# Shaping an antibody against an archaeal DUF59 protein

The starting design is an antibody Fv that lays its loops across the helices and strands of an archaeal DUF59 domain-containing protein.

Target: MPASGMADRRLDKIRRRVATALSSWNDPHGHGPVTKTGALKGVDVDSNGEVKIAFTPSRPHCPCCLLDLAKMRKTLLQQKRVESVHIEVIGVLESSRWTKVINQ

Starting design: VH: EVKLVESGGGLVQPGGSLRLACATSGFNLGYHAMSWVRQPPGKALEWLGFIRDEFNEYTTEYSASVKGRFTISRDNSQSSLYLQMNTLRAEDSATYYCARGSSFPFYALLYWGQGTLVTVSA VL: DIVMTQSPSSLAVSAGEKVTMNCKSSQSLLGSSDRPNALAWYQQKPGQSPKLLIYWASRRASGVPDRFTGSGSGTDFALTISSVQAEDLAVYYCKQSYSPPTFGGGTKLEIK

In silico complex, binder last:
């Protein structure tokens, strides 16, 4: 089903805010913006403001990567009309523990 | 309805170049990662590369078999995806498909075009 | 790159029989405990484009019959068809979606 014109505009605005926040988010280990490093494996945003992110951290057992992702989630939740943020950690050992801790 | 249509296939000599196009409709092209996949006659599917969505600033990745020779690009205003193929070899002969991946989860190619045939022959 | 090995390369069965085909990755396709591995199965009928059957190792795509079941985790994955029908004649491909994505060599299913 195609979305209505109002729903399309709402989605576009939410997507733009999320994209701006992510494009300015640097990897904590100096690899540059997460939008350029390949760490950001996927982003889904719906018109209800539900944001889902698939992410592979640059250093899988480093506490700073865990803290950085938790901060990223909080920063994205502060964006207008963003109602929920889920960051799914993938491609590393302990992905499920990371995912649980980050999204609490 | 999501629709993907490949075009631009044909006969080309080794060392030549060819540009494939994938016309898209029924969705916002910039919201989705797009892949190119090929299949030589009677052989297995081979993923060639993708161009990511706007969240990853349309960055690309390529398989080792085509890196440096093939370039994926997009024109969102024309709802079109392209594959520029340079330095073609006989082993590049195949049916070429474009496919749309989901932005999340980024694990599946749900929509495929019908394919366009490329034959590299002397 | 992650190499995907499918077995068998081909098989033939009678309609109504149960079949299982396998896909093995050269390294683990890990996911969270609540989300399956980055593994998908595709069906390609003769003369047609591939069609997604299974994603996240075990989730059926929309419109895929219940007889298709994906299973496995880590490095070992399987596609099971509980009661094969004539229209299931196809080549089946597994694909991993970590970087870079790669397909297996395919399993050709024939109906006697």
């Amino acid at each position: 089903m195609p979305a209505s014109g109002m729903a399309d505009r709402r989605l576009d605005k939410i997507r733009r805010r999320v994209a701006t926040a992510l494009s300015s988010w640097n990897d904590p280990h100096g690899h540059g913006p997460v939008t350029k490093t390949g760490a950001l494996k996927g982003v889904d945003v719906d018109s209800n403001g539900e944001v889902k992110i698939a992410f592979t951290p640059s250093r899988p057992h480093c506490p700073c990567c865990l803290l950085d992702l938790a901060k990223m989630r909080k920063t994205l939740l502060q964006q207008k009309r963003v109602e929920s943020v889920h960051i799914e950690v993938i491609g590393v050992l302990e992905s499920s523990r990371w995912t649980k801790v980050i999204n609490q | 309805e999501v629709k993907l249509v490949e075009s631009g296939g044909g006969l080309v000599q080794p060392g030549g170049s060819l540009r494939l196009a994938c016309a898209t409709s029924g969705f916002n092209l910039g919201y989705h990662a797009m892949s190119w996949v090929r299949q030589p006659p009677g052989k297995a599917l081979e993923w060639l590369g993708f161009i990511r969505d706007e969240f990853n600033e349309y960055t690309t990745e390529y398989s080792a078999s085509v890196k440096g020779r093939f370039t994926i690009s997009r024109d969102n205003s024309q709802s079109s995806l392209y594959l520029q193929m340079n330095t073609l070899r006989a082993e590049d002969s195949a049916t070429y498909y474009c496919a749309r991946g989901s932005s999340f989860p980024f694990y599946a190619l749900l929509y495929w075009g019908q394919g366009t045939l490329v034959t590299v022959s002397a | 790159d992650i190499v995907m090995t499918q077995s068998p390369s081909s098989l033939a069965v009678s309609a109504g029989e149960k079949v299982t085909m396998n896909c093995k990755s050269s390294q683990s396709l890990l996911g969270s405990s609540d989300r399956p591995n980055a593994l998908a199965w595709y069906q390609q009928k003769p003369g047609q484009s591939p069609k997604l059957l299974i994603y996240w190792a075990s989730r059926r795509a929309s419109g895929v019959p219940d007889r298709f079941t994906g299973s496995g985790s880590g490095t070992d994955f399987a596609l099971t068809i509980s009661s094969v029908q004539a229209e299931d004649l196809a080549v089946y491909y597994c694909k991993q979606s970590y970087s870079p994505p790669t397909f297996g060599g395919g399993t050709k299913l024939e109906i006697k």

All structures and binding outcomes here are computed estimates, and none has been measured. Numbering runs sequentially along each chain.

Heavy-chain F55 rests on a largely hydrophobic target patch formed by R15, V18, A19, V43 and V45. Nearby, heavy-chain E54 and E57 form salt bridges with target R15 and K36, while the light chain reaches target E88, G91 and L93. Each round alters the best design so far, called the reference.

## Heavy-chain F55→Y and F104→I

F55 covers that patch, and F104 lies against target K52, I53, A54 and E88. What if they become tyrosine and isoleucine?

Predicted affinity falls sharply. No reliable pose emerges, so contacts cannot show which change is responsible.

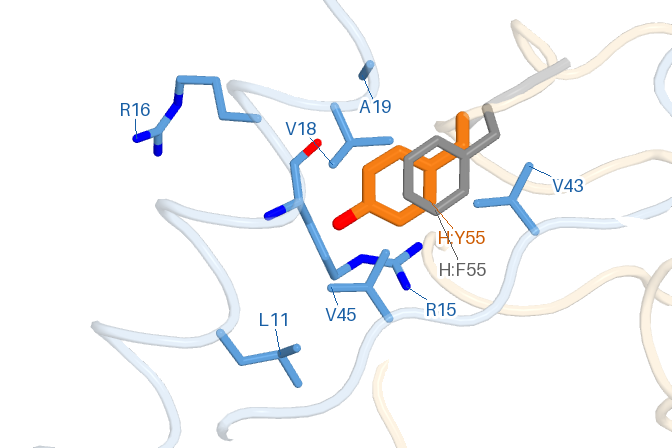
Heavy-chain F55→Y overlaid on the earlier pose, with the old side chain gray, the new one orange, and target residues including R15 and V43 blue. Only one of the repeated predictions is pictured each time, with dashes for its possible hydrogen bonds; the text follows the consensus of the predictions, so the two can differ.

## Heavy-chain Y107→K and light-chain G31→E

Y107 has no lasting contact, and G31 only grazes target S95. How do charges fare here?

The pair is predicted to be very damaging. The binder cannot be placed with confidence, leaving the cause open.

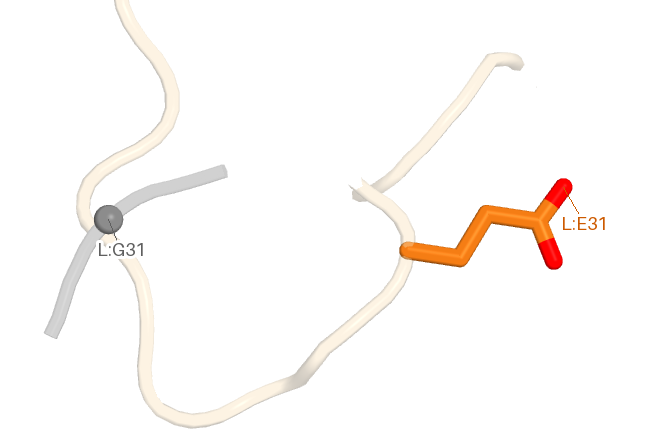
Light-chain G31→E overlaid on the earlier pose, with no target residue close enough to draw.

## Heavy-chain N56→E and light-chain Y98→E

N56 hydrogen-bonds to the backbone of target L40, and Y98 leans on target G91. What does glutamate do at both?

Predicted binding is greatly reduced, with no dependable pose. Burying charge against these uncharged partners may be costly.

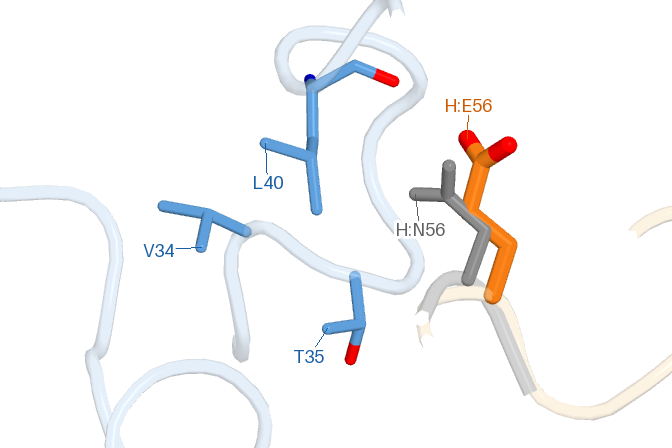
Heavy-chain N56→E beside target V34, T35 and L40.

## Heavy-chain S103→F and light-chain Y98→H

S103 bonds to the backbone of target V43, while Y98 meets target G91. What follows from phenylalanine and histidine?

The predicted effect is strongly negative, and the pose is uncertain. A ring at 103 might obstruct backbone pairing, though neither change is isolated.

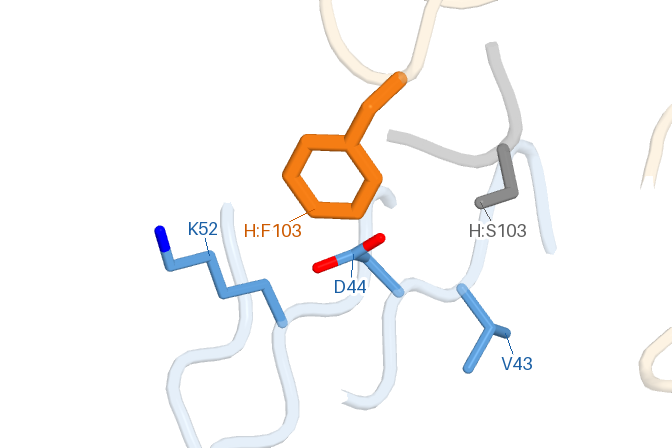
Heavy-chain S103→F overlaid on the earlier pose, near target V43, D44 and K52.

## Heavy-chain E57→L and light-chain S33→T

E57 engages target T35 and K36, and S33 brushes target S96. How do leucine and threonine compare?

Predicted affinity drops steeply, without a trustworthy pose. One plausible reason is that leucine can supply neither glutamate's hydrogen bond nor its salt bridge.

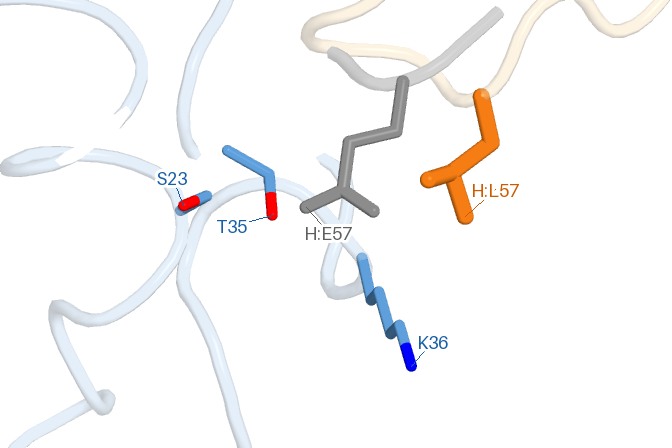
Heavy-chain E57→L beside target S23, T35 and K36.

## Heavy-chain Y107→G and light-chain S33→D

Y107 lacks a steady target partner, and S33 only skims target S96. What happens with glycine and aspartate?

Predicted binding is much reduced, and no clear pose explains it. Perhaps glycine loosens the heavy-chain loop.

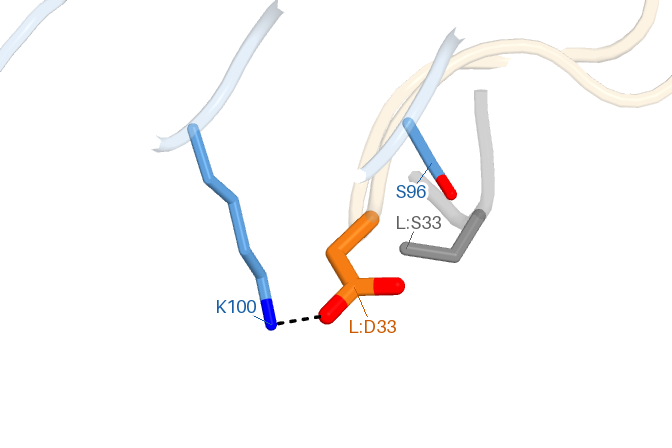
Light-chain S33→D near target S96 and K100.

## Heavy-chain F106→L and light-chain S33→G

F106 and S33 make glancing contact with target K41 and S96. What do smaller residues bring?

The predicted effect is negative. L106 settles against K41 and G33 has no steady contact, while the pose shifts and heavy-chain S103 loses its backbone pairing with target V43. That loss may outweigh the new packing.

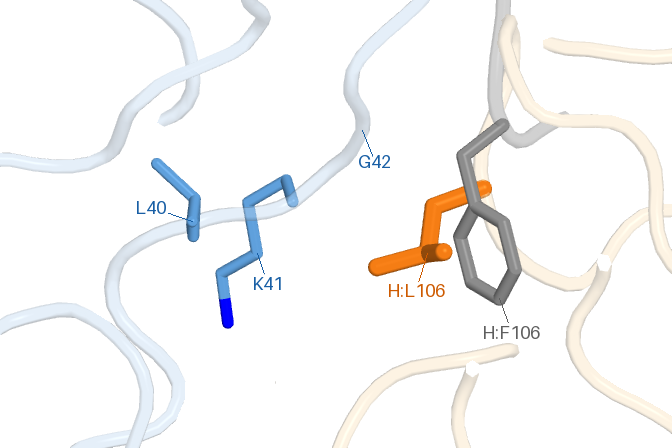
Heavy-chain F106→L beside target L40, K41 and G42.

## Heavy-chain E54→D and P105→D

E54 pairs with target R15, and P105 has no stable contact. What does aspartate do at each?

Predicted affinity rises greatly, and this becomes the reference. D54 keeps the salt bridge, while D105 grazes target K41 and G42. In a shifted pose, heavy-chain F106 pairs backbones with K41, and light-chain W56 meets target I90. Heavy-chain S103 loses its side-chain bond to target V43, and light-chain Y98 leaves target G91.

Removing proline may free the loop to follow the target's strand, or the shorter acid may reseat the binder. Neither can take sole credit.

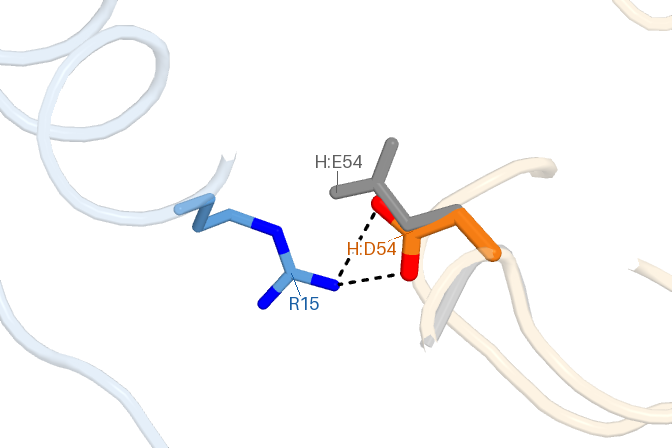
Heavy-chain E54→D beside target R15.

## Heavy-chain F55→I and D105→S

F55 spans the hydrophobic patch, and D105 brushes target K41 and G42. How do isoleucine and serine fare?

Together they are predicted to be highly damaging. I55 misses target V18 and V45, S105 has no lasting contact, and heavy-chain S103 loses its backbone pairing. Heavy-chain D53 gains a salt bridge to target R15, apparently too little compensation.

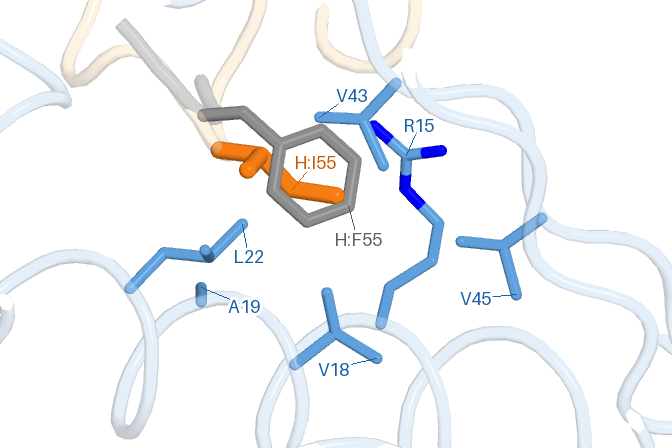
Heavy-chain F55→I among target R15, V18, A19, V43 and V45.

## Heavy-chain F55→L and E57→Q

F55 reaches across to target V45, while E57 holds target T35 and K36. What about leucine and a neutral amide?

Predicted binding is sharply reduced. L55 falls short of V45, Q57 offers only a hydrogen bond to K36, and heavy-chain F104 loses some packing. Poorer filling and the lost charge pair probably both matter.

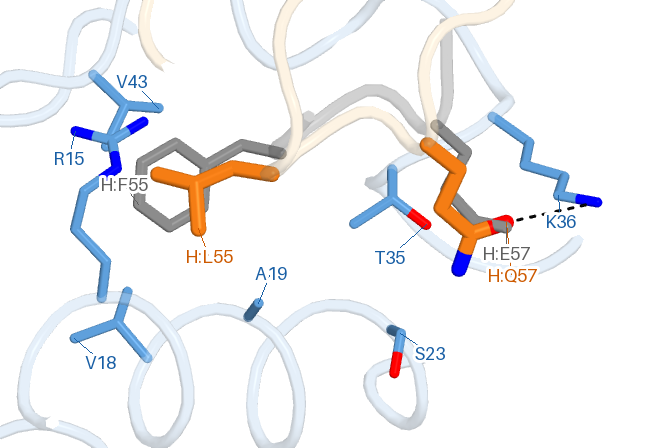
Heavy-chain F55→L and E57→Q near target R15, V18, T35, K36 and V43.

## Heavy-chain F55→Y and F106→E

F55 sits on its patch, and F106 lies along target K41 and G42. What comes of adding a hydroxyl and an acid?

Predicted affinity falls a long way. Y55 bonds to the backbone of target R15 and reaches L22 but loses V45. E106 keeps the backbone bond but leaves G42, and heavy-chain R52 comes near the likewise positive K41. Lost packing and repulsion may outweigh the added bond.

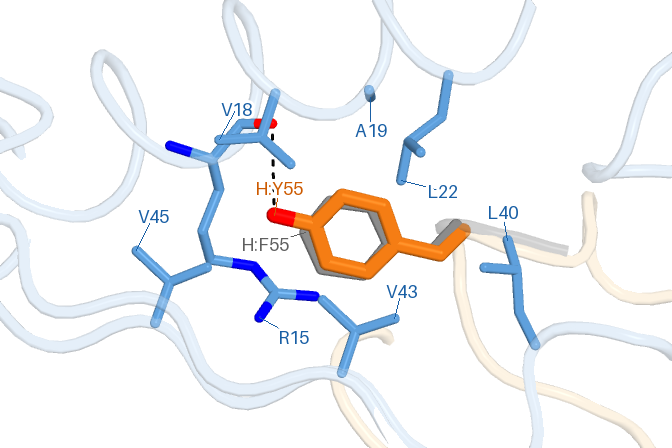
Heavy-chain F55→Y among target R15, V18, L22, V43 and V45.

## Heavy-chain F106→I and light-chain W56→K

F106 pairs backbones with target K41, and W56 rests on target E88 and I90. What if isoleucine and lysine replace these rings?

The predicted effect is heavily negative. Neither newcomer holds a contact, even with acidic E88 available to lysine. Broad aromatic faces may suit these surfaces better.

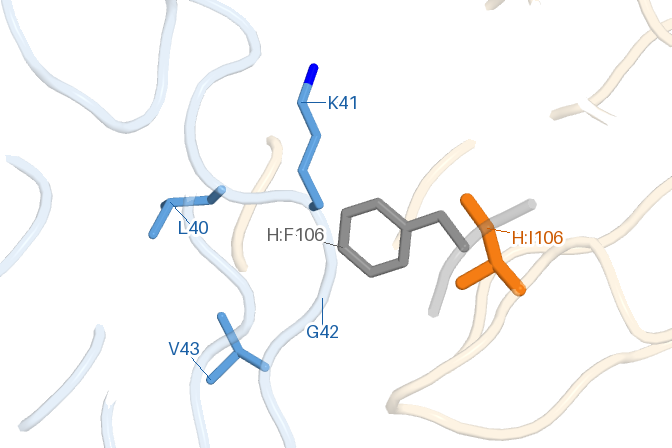
Heavy-chain F106→I beside target L40, K41, G42 and V43.

## Heavy-chain F104→M and D105→E

F104 covers target K52, I53, A54 and E88, while D105 skims K41 and G42. How do methionine and a longer acid compare?

They are predicted to be tolerated, without gain, so the reference stays. M104 retains only K52, and E105 grazes target K41 and I90. The contacts do not explain why less packing costs so little.

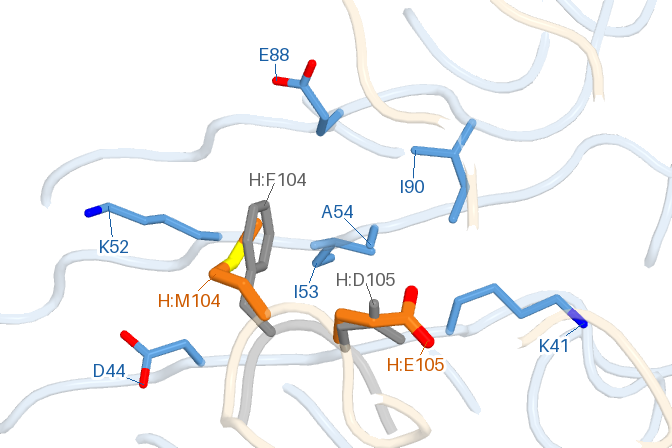
Heavy-chain F104→M and D105→E near target K41, K52, E88 and I90.

## Heavy-chain Y31→R and Y107→F

Y31 bonds to target D12 and lies against L11 and R15, whereas Y107 has no steady partner. What do arginine and phenylalanine do?

Predicted binding is essentially unchanged, and neither is kept. R31 forms salt bridges with target D8 and D12 but sits near positive R15, so attraction and repulsion may cancel. F107 merely brushes target K41.

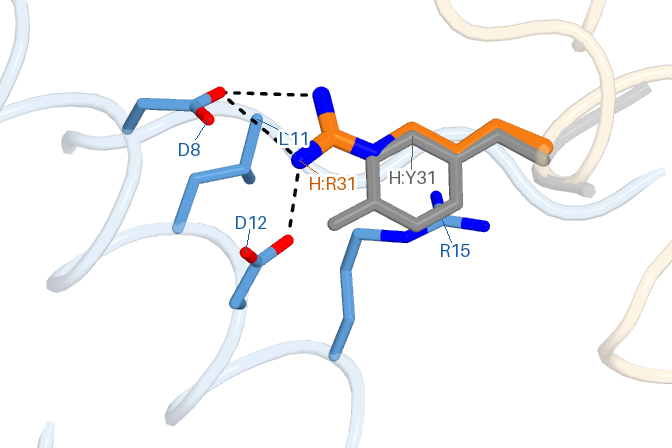
Heavy-chain Y31→R beside target D8, L11, D12 and R15.

## Heavy-chain N28→K and light-chain S32→G

Neither N28 nor S32 consistently touches the target. What happens with lysine and glycine?

The pair is predicted to be advantageous and joins the reference. K28 forms a salt bridge with target D12, and G32 grazes target L93. The added charge pair is the likelier contributor, though it is not tested alone.

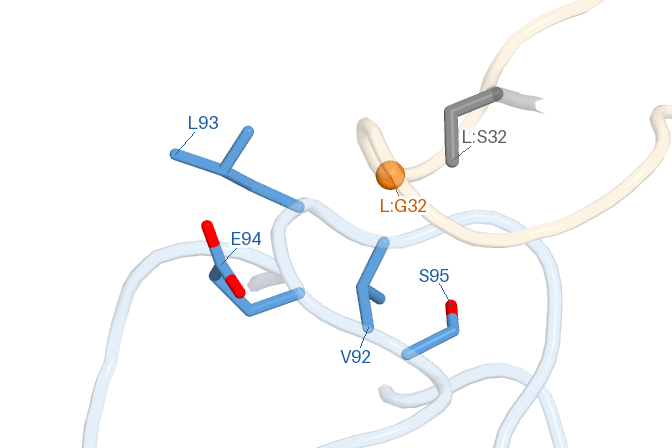
Light-chain S32→G near target V92, L93, E94 and S95, with the old binder overlaid on the new pose.

## Heavy-chain F55→L and light-chain G31→L

F55 fills the patch, while G31 lightly touches target V92 and L93. What does leucine do at both?

Predicted affinity falls, and the reference stands. L31 gains packing with target I90 and hydrogen bonds with G91 and S95. However, L55 again misses target V45, and heavy-chain N56 loses its bond to target L40. Gains elsewhere seem unable to repay losses around the patch.

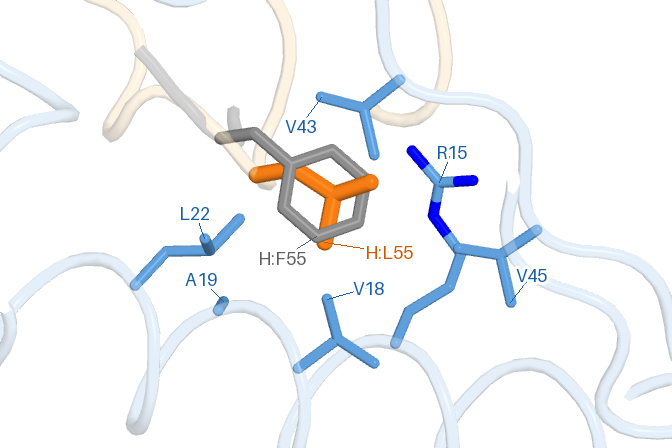
Heavy-chain F55→L among target R15, V18, A19, V43 and V45.

## What the target wants

The best design carries heavy-chain N28→K, E54→D and P105→D with light-chain S32→G. Its predicted binding is far better than the start's, and its interface is modelled with confidence.

Final design: VH: EVKLVESGGGLVQPGGSLRLACATSGFKLGYHAMSWVRQPPGKALEWLGFIRDDFNEYTTEYSASVKGRFTISRDNSQSSLYLQMNTLRAEDSATYYCARGSSFDFYALLYWGQGTLVTVSA VL: DIVMTQSPSSLAVSAGEKVTMNCKSSQSLLGGSDRPNALAWYQQKPGQSPKLLIYWASRRASGVPDRFTGSGSGTDFALTISSVQAEDLAVYYCKQSYSPPTFGGGTKLEIK

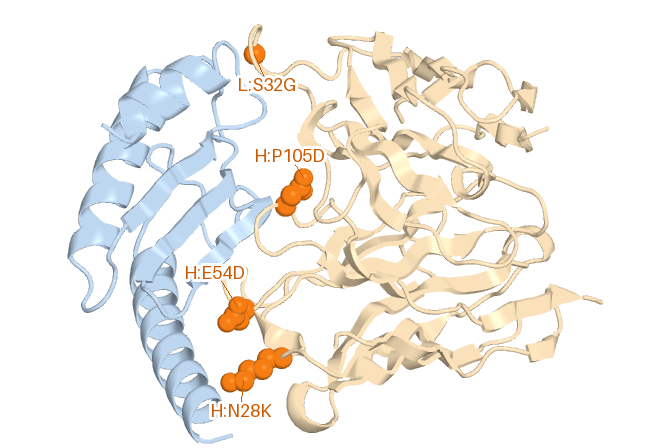
The final complex, with the target pale blue, the binder pale orange, and side chains that differ from the start as orange spheres.

The predictions favor phenylalanine at heavy-chain 55, where no replacement is seen to reach target V45, although each comes with a second change. Around it they favor complementary charges: heavy-chain K28, D54 and E57 facing target D12, R15 and K36.

Along the target's K41–V43 strand, they favor backbone pairing through a small heavy-chain S103 and an aromatic F106, with an acid in place of proline at 105. Heavy-chain N56 supplies a neutral hydrogen bond, and light-chain W56 adds aromatic packing. Heavy-chain 31 and 104 appear more forgiving, accepting arginine and methionine in the pairs tried.

The predictions argue against shrinking heavy-chain F55 or adding a hydroxyl to it, neutralizing E57, crowding S103, or giving up the rings at heavy-chain 106 and light-chain 56.